Substitutions in a minibinder against Micromonospora aminoglycoside adenylyltransferase

The target is aminoglycoside adenylyltransferase from Micromonospora.

Target sequence: MDELARRQVASIAEVVEVTGTAGMPVWLRGGWAMDFQLGAVTRPHLDVDWYCWRDDADRLAALLLARGWLPDPRMPVETQLDLVVGDVEVSFAYLGRDRAGRPTVGGGSWAGAPLPAGMLDAPSGRIGTLTVPTISVAAQIEFKQMYPV

Starting binder: SQREFRELFKRFQERIARREADDEEAVRLLKYFHERGEYYYIYYVLLLLAAAGQYDLIKKVIKRFPEAKEALREVARSQGGPFYEFLLEALR

Predicted complex (target, then binder):
Amino acid sequence: MDELARRQVASIAEVVEVTGTAGMPVWLRGGWAMDFQLGAVTRPHLDVDWYCWRDDADRLAALLLARGWLPDPRMPVETQLDLVVGDVEVSFAYLGRDRAGRPTVGGGSWAGAPLPAGMLDAPSGRIGTLTVPTISVAAQIEFKQMYPV
Amino acid sequence: SQREFRELFKRFQERIARREADDEEAVRLLKYFHERGEYYYIYYVLLLLAAAGQYDLIKKVIKRFPEAKEALREVARSQGGPFYEFLLEALR
């Protein structure tokens, strides 16, 4: 595992600790989520991507900024919280809820759009001793089929 | 540049952690970001102060630089949530 991947995993562990202590659910997504479900680091990743509830976004930002994480605002800012710690880029895409409590896109022009069934119901992934909530593998596959290349 | 903005934010963050920040330097930093249209950095500065429990400092800063309210309104339309309501109360 290269040095950037080690720092990315360290950021993942910090998020799990901070959010677990605060009772604030988050879910890893993207390439790291797949690796955690596979049980190993399979390739280099450019960044670390999560989902968080939109209603938690300010509190999550406050907790991480207080720990020395820095803002890295990128467009579109209404859809995700973008931070950096060292050279690790970390984003939290926002979730909302419909009237039935099911997750939806939480911000931007697609706010309210449904997300894959069961996306937040998967067992946690694991690499070594680090256990991390992730979105489901089925949701990961569905997202990749939307972007075939 | 975003590197420059992050470095200025980091220096202020360190002063908040040491309980050394005052309203004069906070206002200078907010004016710097406002002049450049960096409203999310204004929001993050105020969020950092709130996270550090510096509510009296927030009130002093907004009194001296009321233009920051416009930046908060722009950010609030996209963010929402209980922290935004807390900031509004602190601005009374």
């Amino acid at each position: 595992m290269d040095e950037l991947a080690r720092r990315q995993v360290a950021s993942i562990a910090e998020v799990v600790e901070v959010t677990g202590t605060a009772g604030m659910p988050v879910w890893l997504r993207g390439g790291w989520a797949m690796d955690f479900q596979l049980g190993a680091v399979t390739r280099p990743h450019l960044d670390v991507d999560w989902y968080c509830w939109r209603d938690d976004a300010d509190r999550l930002a406050a907790l991480l900024l207080a720990r020395g994480w820095l803002p890295d605002p990128r467009m579109p800012v209404e859809t995700q919280l973008d931070l950096v710690v060292g050279d690790v880029e970390v984003s939290f895409a926002y979730l909302g809820r419909d009237r039935a409590g099911r997750p939806t896109v939480g911000g931007g022009s697609w706010a309210g759009a449904p997300l894959p069934a069961g996306m937040l119901d998967a067992p946690s992934g694991r690499i070594g001793t680090l256990t991390v909530p992730t979105i489901s593998v089925a949701a990961q596959i569905e997202f990749k089929q939307m972007y075939p290349v | 540049s975003q590197r420059e903005f992050r470095e200025l934010f980091k220096r202020f963050q360190e002063r908040i952690a040491r309980r050394e920040a005052d309203d004069e330097e906070a206002v200078r930093l907010l004016k710097y970001f406002h002049e450049r249209g960096e409203y999310y950095y204004i929001y993050y500065v105020l969020l950092l102060l709130a996270a550090a429990g510096q509510y009296d400092l927030i009130k002093k800063v907004i009194k001296r630089f009321p233009e920051a309210k416009e930046a908060l309104r722009e950010v609030a339309r996209s963010q929402g949530g209980p922290f935004y309501e807390f900031l509004l109360e602190a601005l009374r």

All structures and binding effects here are predicted by computation, with nothing measured experimentally.

Q: What happens when the starting binder receives K10→E, Y41→N and A51→M?

A: The candidate is predicted to be strongly deleterious and is dropped. Originally, K10 rests on target L70, Y41 on target P71 and P73, and A51 on target A62. The candidate cannot be placed reliably on the target, so its contacts are unknown. Charge reversal, loss of a ring and crowding are all possible causes.

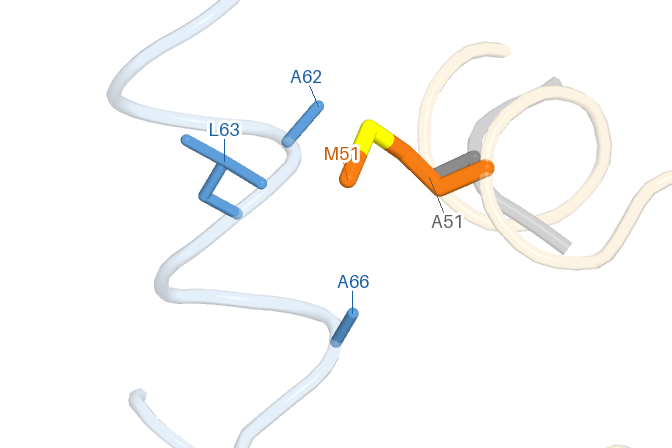
Binder A51→M, overlaid on the starting pose, with the old side chain gray, the new one orange and target A62, L63 and A66 blue. The close-ups each come from a single predicted structure, whose polar contacts are dashed; a bond that most other predictions lack is treated as absent in the text.

Q: How does the binder fare with Y41→W and A52→M, both in helix 3?

A: It outperforms the start in silico and becomes the best design so far. W41 covers target P71 and P73 as tyrosine did, but with a broader ring, and aromatic faces suit proline. M52 reaches target A66, where alanine had no lasting contact. Either substitution, or both, could supply the gain.

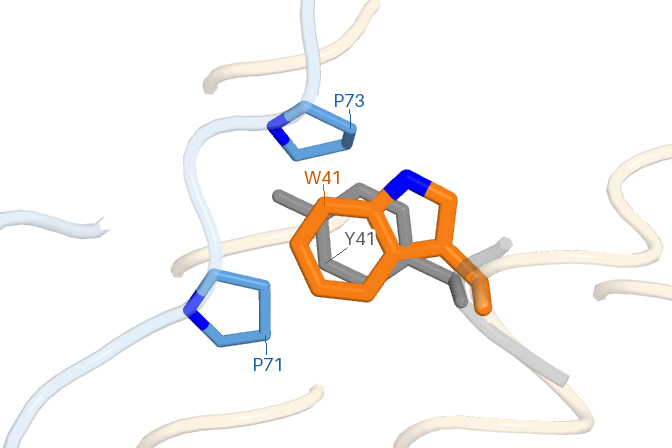
Binder Y41→W beside target P71 and P73.

Q: What do Q13→S, L30→M and Q79→I do together?

A: They are predicted to be neutral and are not kept. In helix 1, Q13 hydrogen-bonds to the backbone of target L65 and W69, whereas the shorter serine only grazes L65. In a binder loop, I79 keeps a backbone hydrogen bond to target R54 and trades a hydrogen bond to target V77 for nonpolar contact. Binder position 30 stays off the interface.

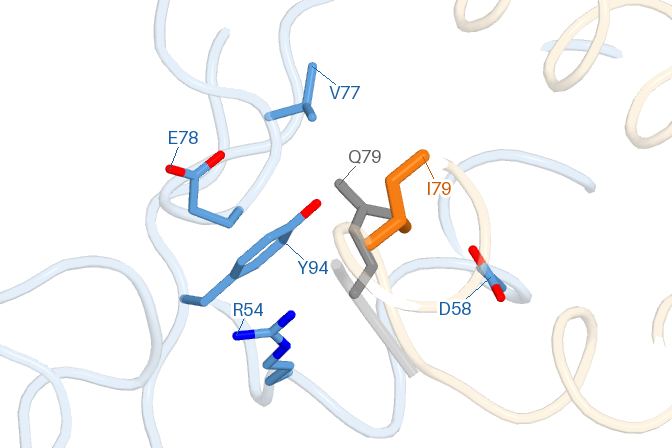
Binder Q79→I among target R54, D58 and V77.

Q: What is the effect of R6→W in helix 1 with P82→A in helix 6?

A: This candidate underperforms badly in silico and is discarded. W6 lies against target L70, P73 and V84 and hydrogen-bonds to the P71 backbone, but arginine's salt bridge to target D72 is gone. A82 loses proline's faint contact with target D55 and D58. The lost charge pair may outweigh the new packing, though removing proline could also matter.

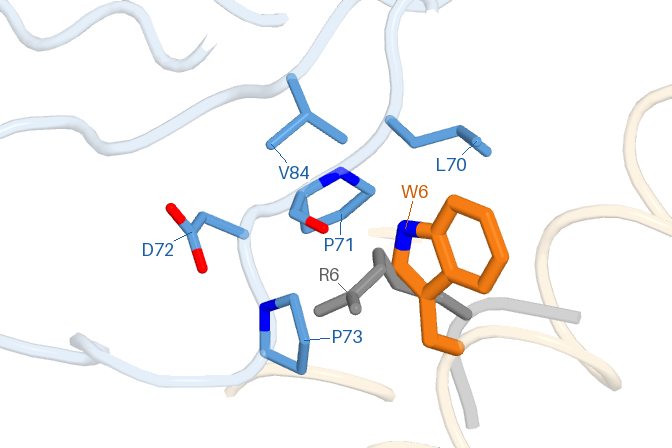
Binder R6→W with target L70, P71, D72, P73 and V84.

Q: How do F9→L, Y40→H and M52→E compare with the best design so far?

A: The trio is predicted to be highly deleterious, so none is retained. F9 in helix 1 spans target L65, L70 and P71, while leucine reaches only P71. H40 still meets target V77, but E52 hardly reaches target A66. Thinner hydrophobic coverage is a plausible cause, though no single substitution can be blamed.

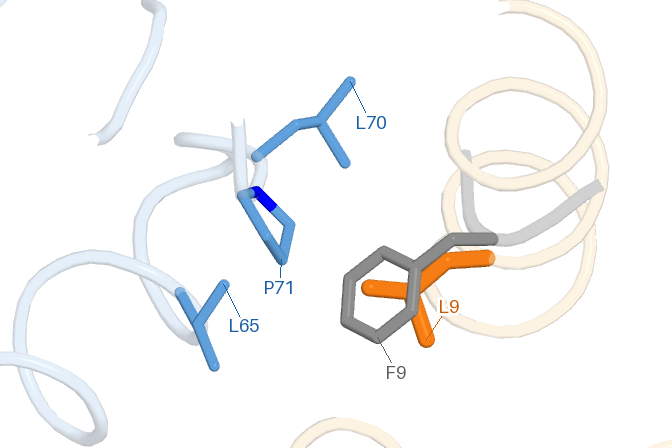
Binder F9→L near target L65, L70 and P71.

Q: Does L48→I, in helix 3, make a difference?

A: It is predicted to be neutral, and leucine stays. Both side chains sit against target L65, which seems to accept either branching pattern. Binder R6 loses contact with target P71 at no evident cost.

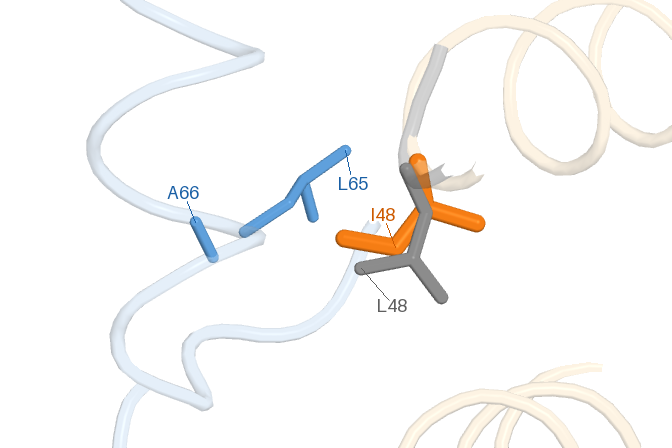
Binder L48→I next to target L65 and A66.

Q: What about A51→G, a turn further along that helix?

A: This substitution is predicted to be beneficial and is carried forward. Alanine's methyl group presses on target A62, while glycine only brushes target A62 and A66. Binder L47 meanwhile leaves target A61 and L65 for D58. Removing the methyl may let the helix settle differently, which would also fit the poor showing of the candidate containing M51.

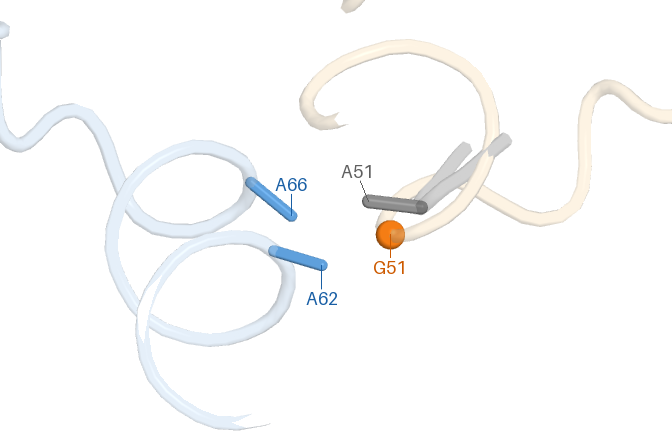
Binder A51→G opposite target A62 and A66.

Q: How does K10→W in helix 1 perform?

A: It runs level with the best design so far in silico and is not adopted. Tryptophan leans on target L70 just as lysine does, and binder F86 picks up contact with target D58. The hydrocarbon stretch of lysine apparently covers this leucine well enough.

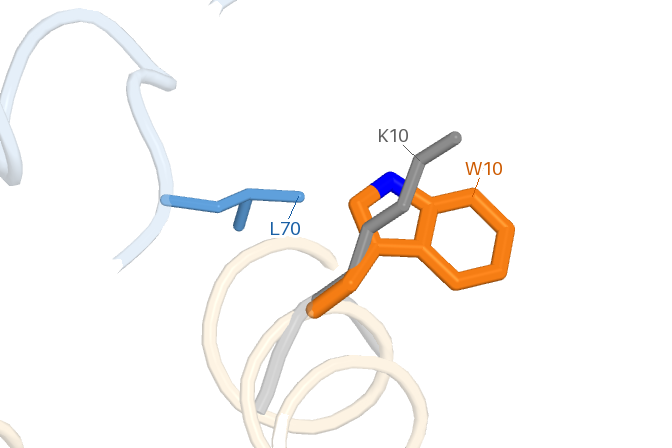
Binder K10→W alongside target L70.

Q: What comes of Y40→F in helix 3?

A: The prediction is neutral, so tyrosine remains. Either ring lies against target V77, suggesting that the hydroxyl adds little to this nonpolar contact.

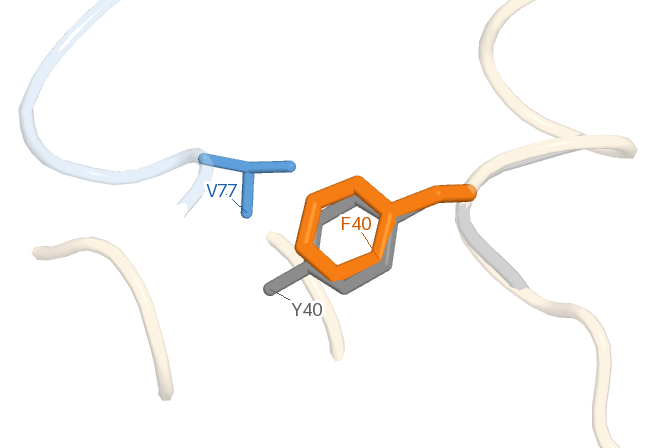
Binder Y40→F with target V77.

Q: And Y43→Q, in the same helix?

A: The candidate performs about equally in silico and is set aside. Tyrosine both hydrogen-bonds to target D58 and rests against it, whereas glutamine makes only marginal contact. Those tyrosine interactions therefore seem to bring little net benefit.

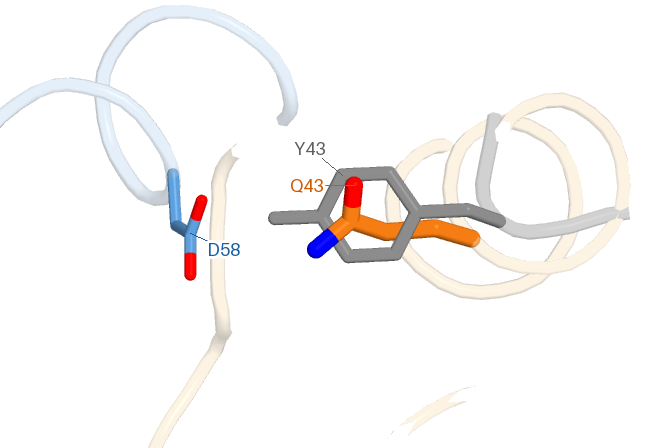
Binder Y43→Q near target D58.

Q: What follows from I16→V and A17→H in helix 1, combined with Y43→K?

A: The candidate outperforms the best design so far in silico, and all three substitutions are kept. K43 replaces the hydrogen bond to target D58 with a salt bridge, despite lying near the positive target R54. Binder S78 gains contact with D58 as F83 loses it, and binder Q79 loses its backbone bond to R54. Binder positions 16 and 17 have no consistent target contact before or after, so the charge pair is the likeliest explanation, although it is not tested alone.

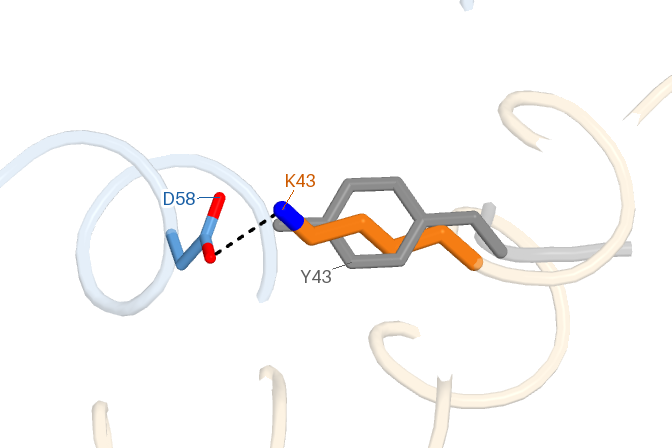
Binder Y43→K beside target D58.

Q: How does the design respond to Q13→W together with W41→Y?

A: The pair is predicted to be deleterious and is rejected. W13 hydrogen-bonds to the backbone of target L65 and A66 instead of L65 and W69, and touches target R67 as well as G68. Y41 still meets target P71 and P73 with a smaller ring. Added bulk at 13, reduced surface at 41 or both could be responsible.

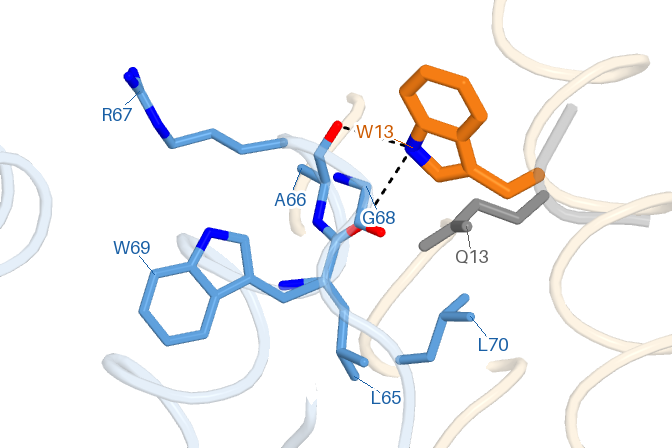
Binder Q13→W along the target stretch from L65 to L70.

Q: What if Q13→S is paired with Y44→L in helix 3?

A: A neutral effect is predicted, and neither is taken forward. S13 gives up glutamine's hydrogen bonds and merely skims target L70. L44 keeps target P71 but loses P73. Binder H17 now meets target A66 and binder Y40 reaches target P73, which may compensate.

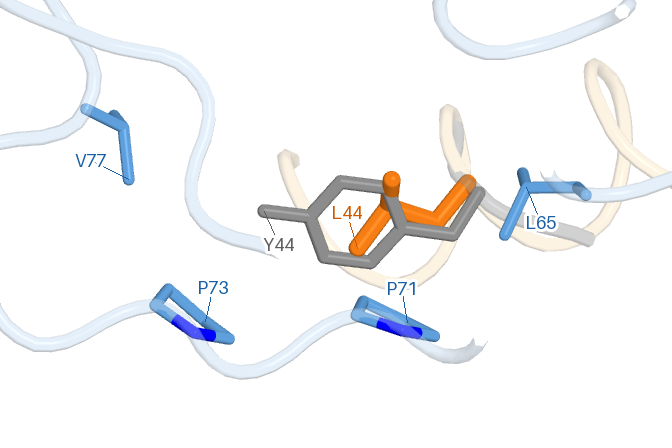
Binder Y44→L among target L65, P71, P73 and V77.

Q: What does W41→F do on its own?

A: It underperforms in silico, so tryptophan stays. Phenylalanine contacts the same target prolines, P71 and P73, and binder Y44 even gains target L65, so the contacts alone do not explain the decline. The larger indole probably covers the prolines more fully, consistent with the other candidates altered at this position.

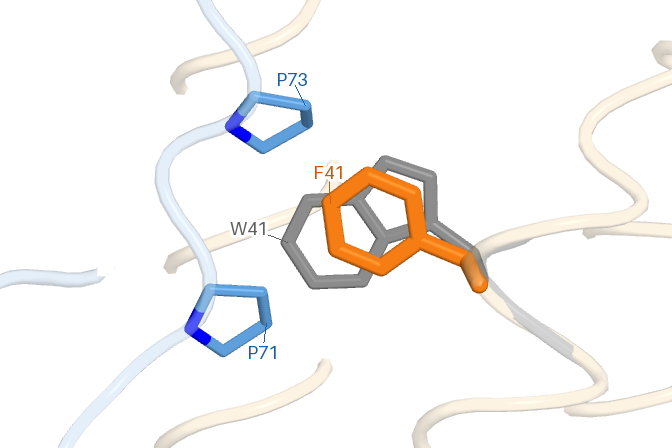
Binder W41→F with target P71 and P73.

Q: How do Q13→E and Q79→H fare as a pair?

A: They are predicted to be deleterious and are left out. E13 stays against target G68 but loses the bonds to the L65 and W69 backbone, perhaps because a carboxylate cannot donate hydrogen bonds. H79 retains only a light touch on target A62, where glutamine also grazed D58 and R59. Since serine at 13 loses the same bonds in neutral candidates, the new negative charge or the histidine may be the cause.

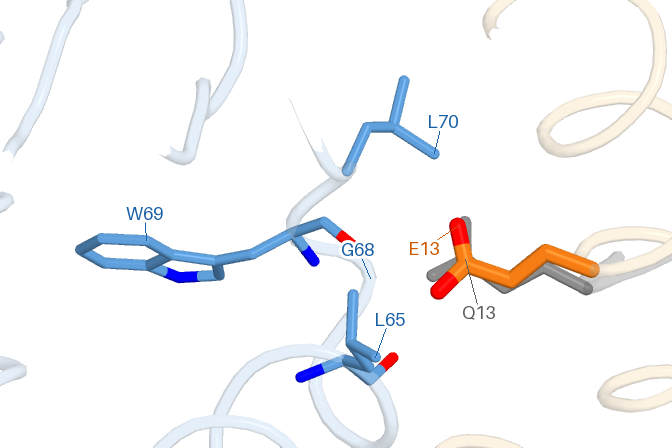
Binder Q13→E near target L65, G68, W69 and L70.

The best design overall carries I16→V, A17→H, Y41→W, Y43→K, A51→G and A52→M. It far outperforms the start in silico, and its interface is predicted with confidence.

Final binder: SQREFRELFKRFQERVHRREADDEEAVRLLKYFHERGEYYWIKYVLLLLAGMGQYDLIKKVIKRFPEAKEALREVARSQGGPFYEFLLEALR

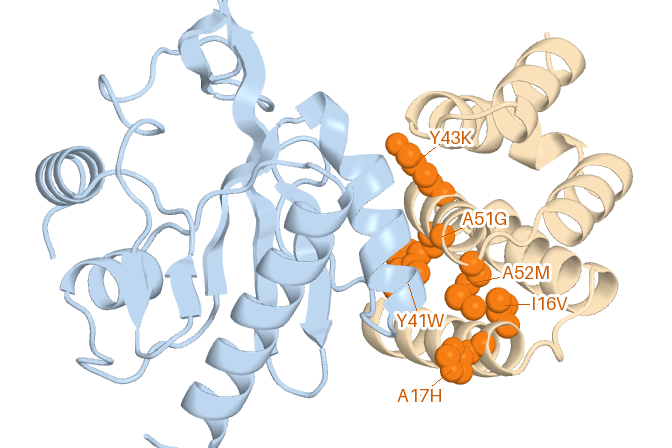
The whole final complex, with the target pale blue, the binder pale orange and side chains that differ from the start as orange spheres.

The predictions favor broad nonpolar coverage of the target's L70–P73 loop and its helix around L65. Tryptophan at binder position 41 has the most direct support, accompanied by F9 and Y44 around the prolines and M52 on target A66. Binder position 40 accepts tyrosine or phenylalanine, 48 leucine or isoleucine, and 10 lysine or tryptophan. At binder position 51, facing target A62, glycine is preferred to alanine.

Around this patch, the predictions favor positive side chains opposite the target's acids: binder R6 with target D72, and binder K43 with target D58. Binder Q13 bonds to the target backbone, though serine appears tolerated. The clearest thing to avoid is a smaller ring at 41. On weaker evidence from combined substitutions, the predictions also disfavor losing arginine at 6, shrinking F9, bulk at 51, an acid at 52, and tryptophan or glutamate at 13.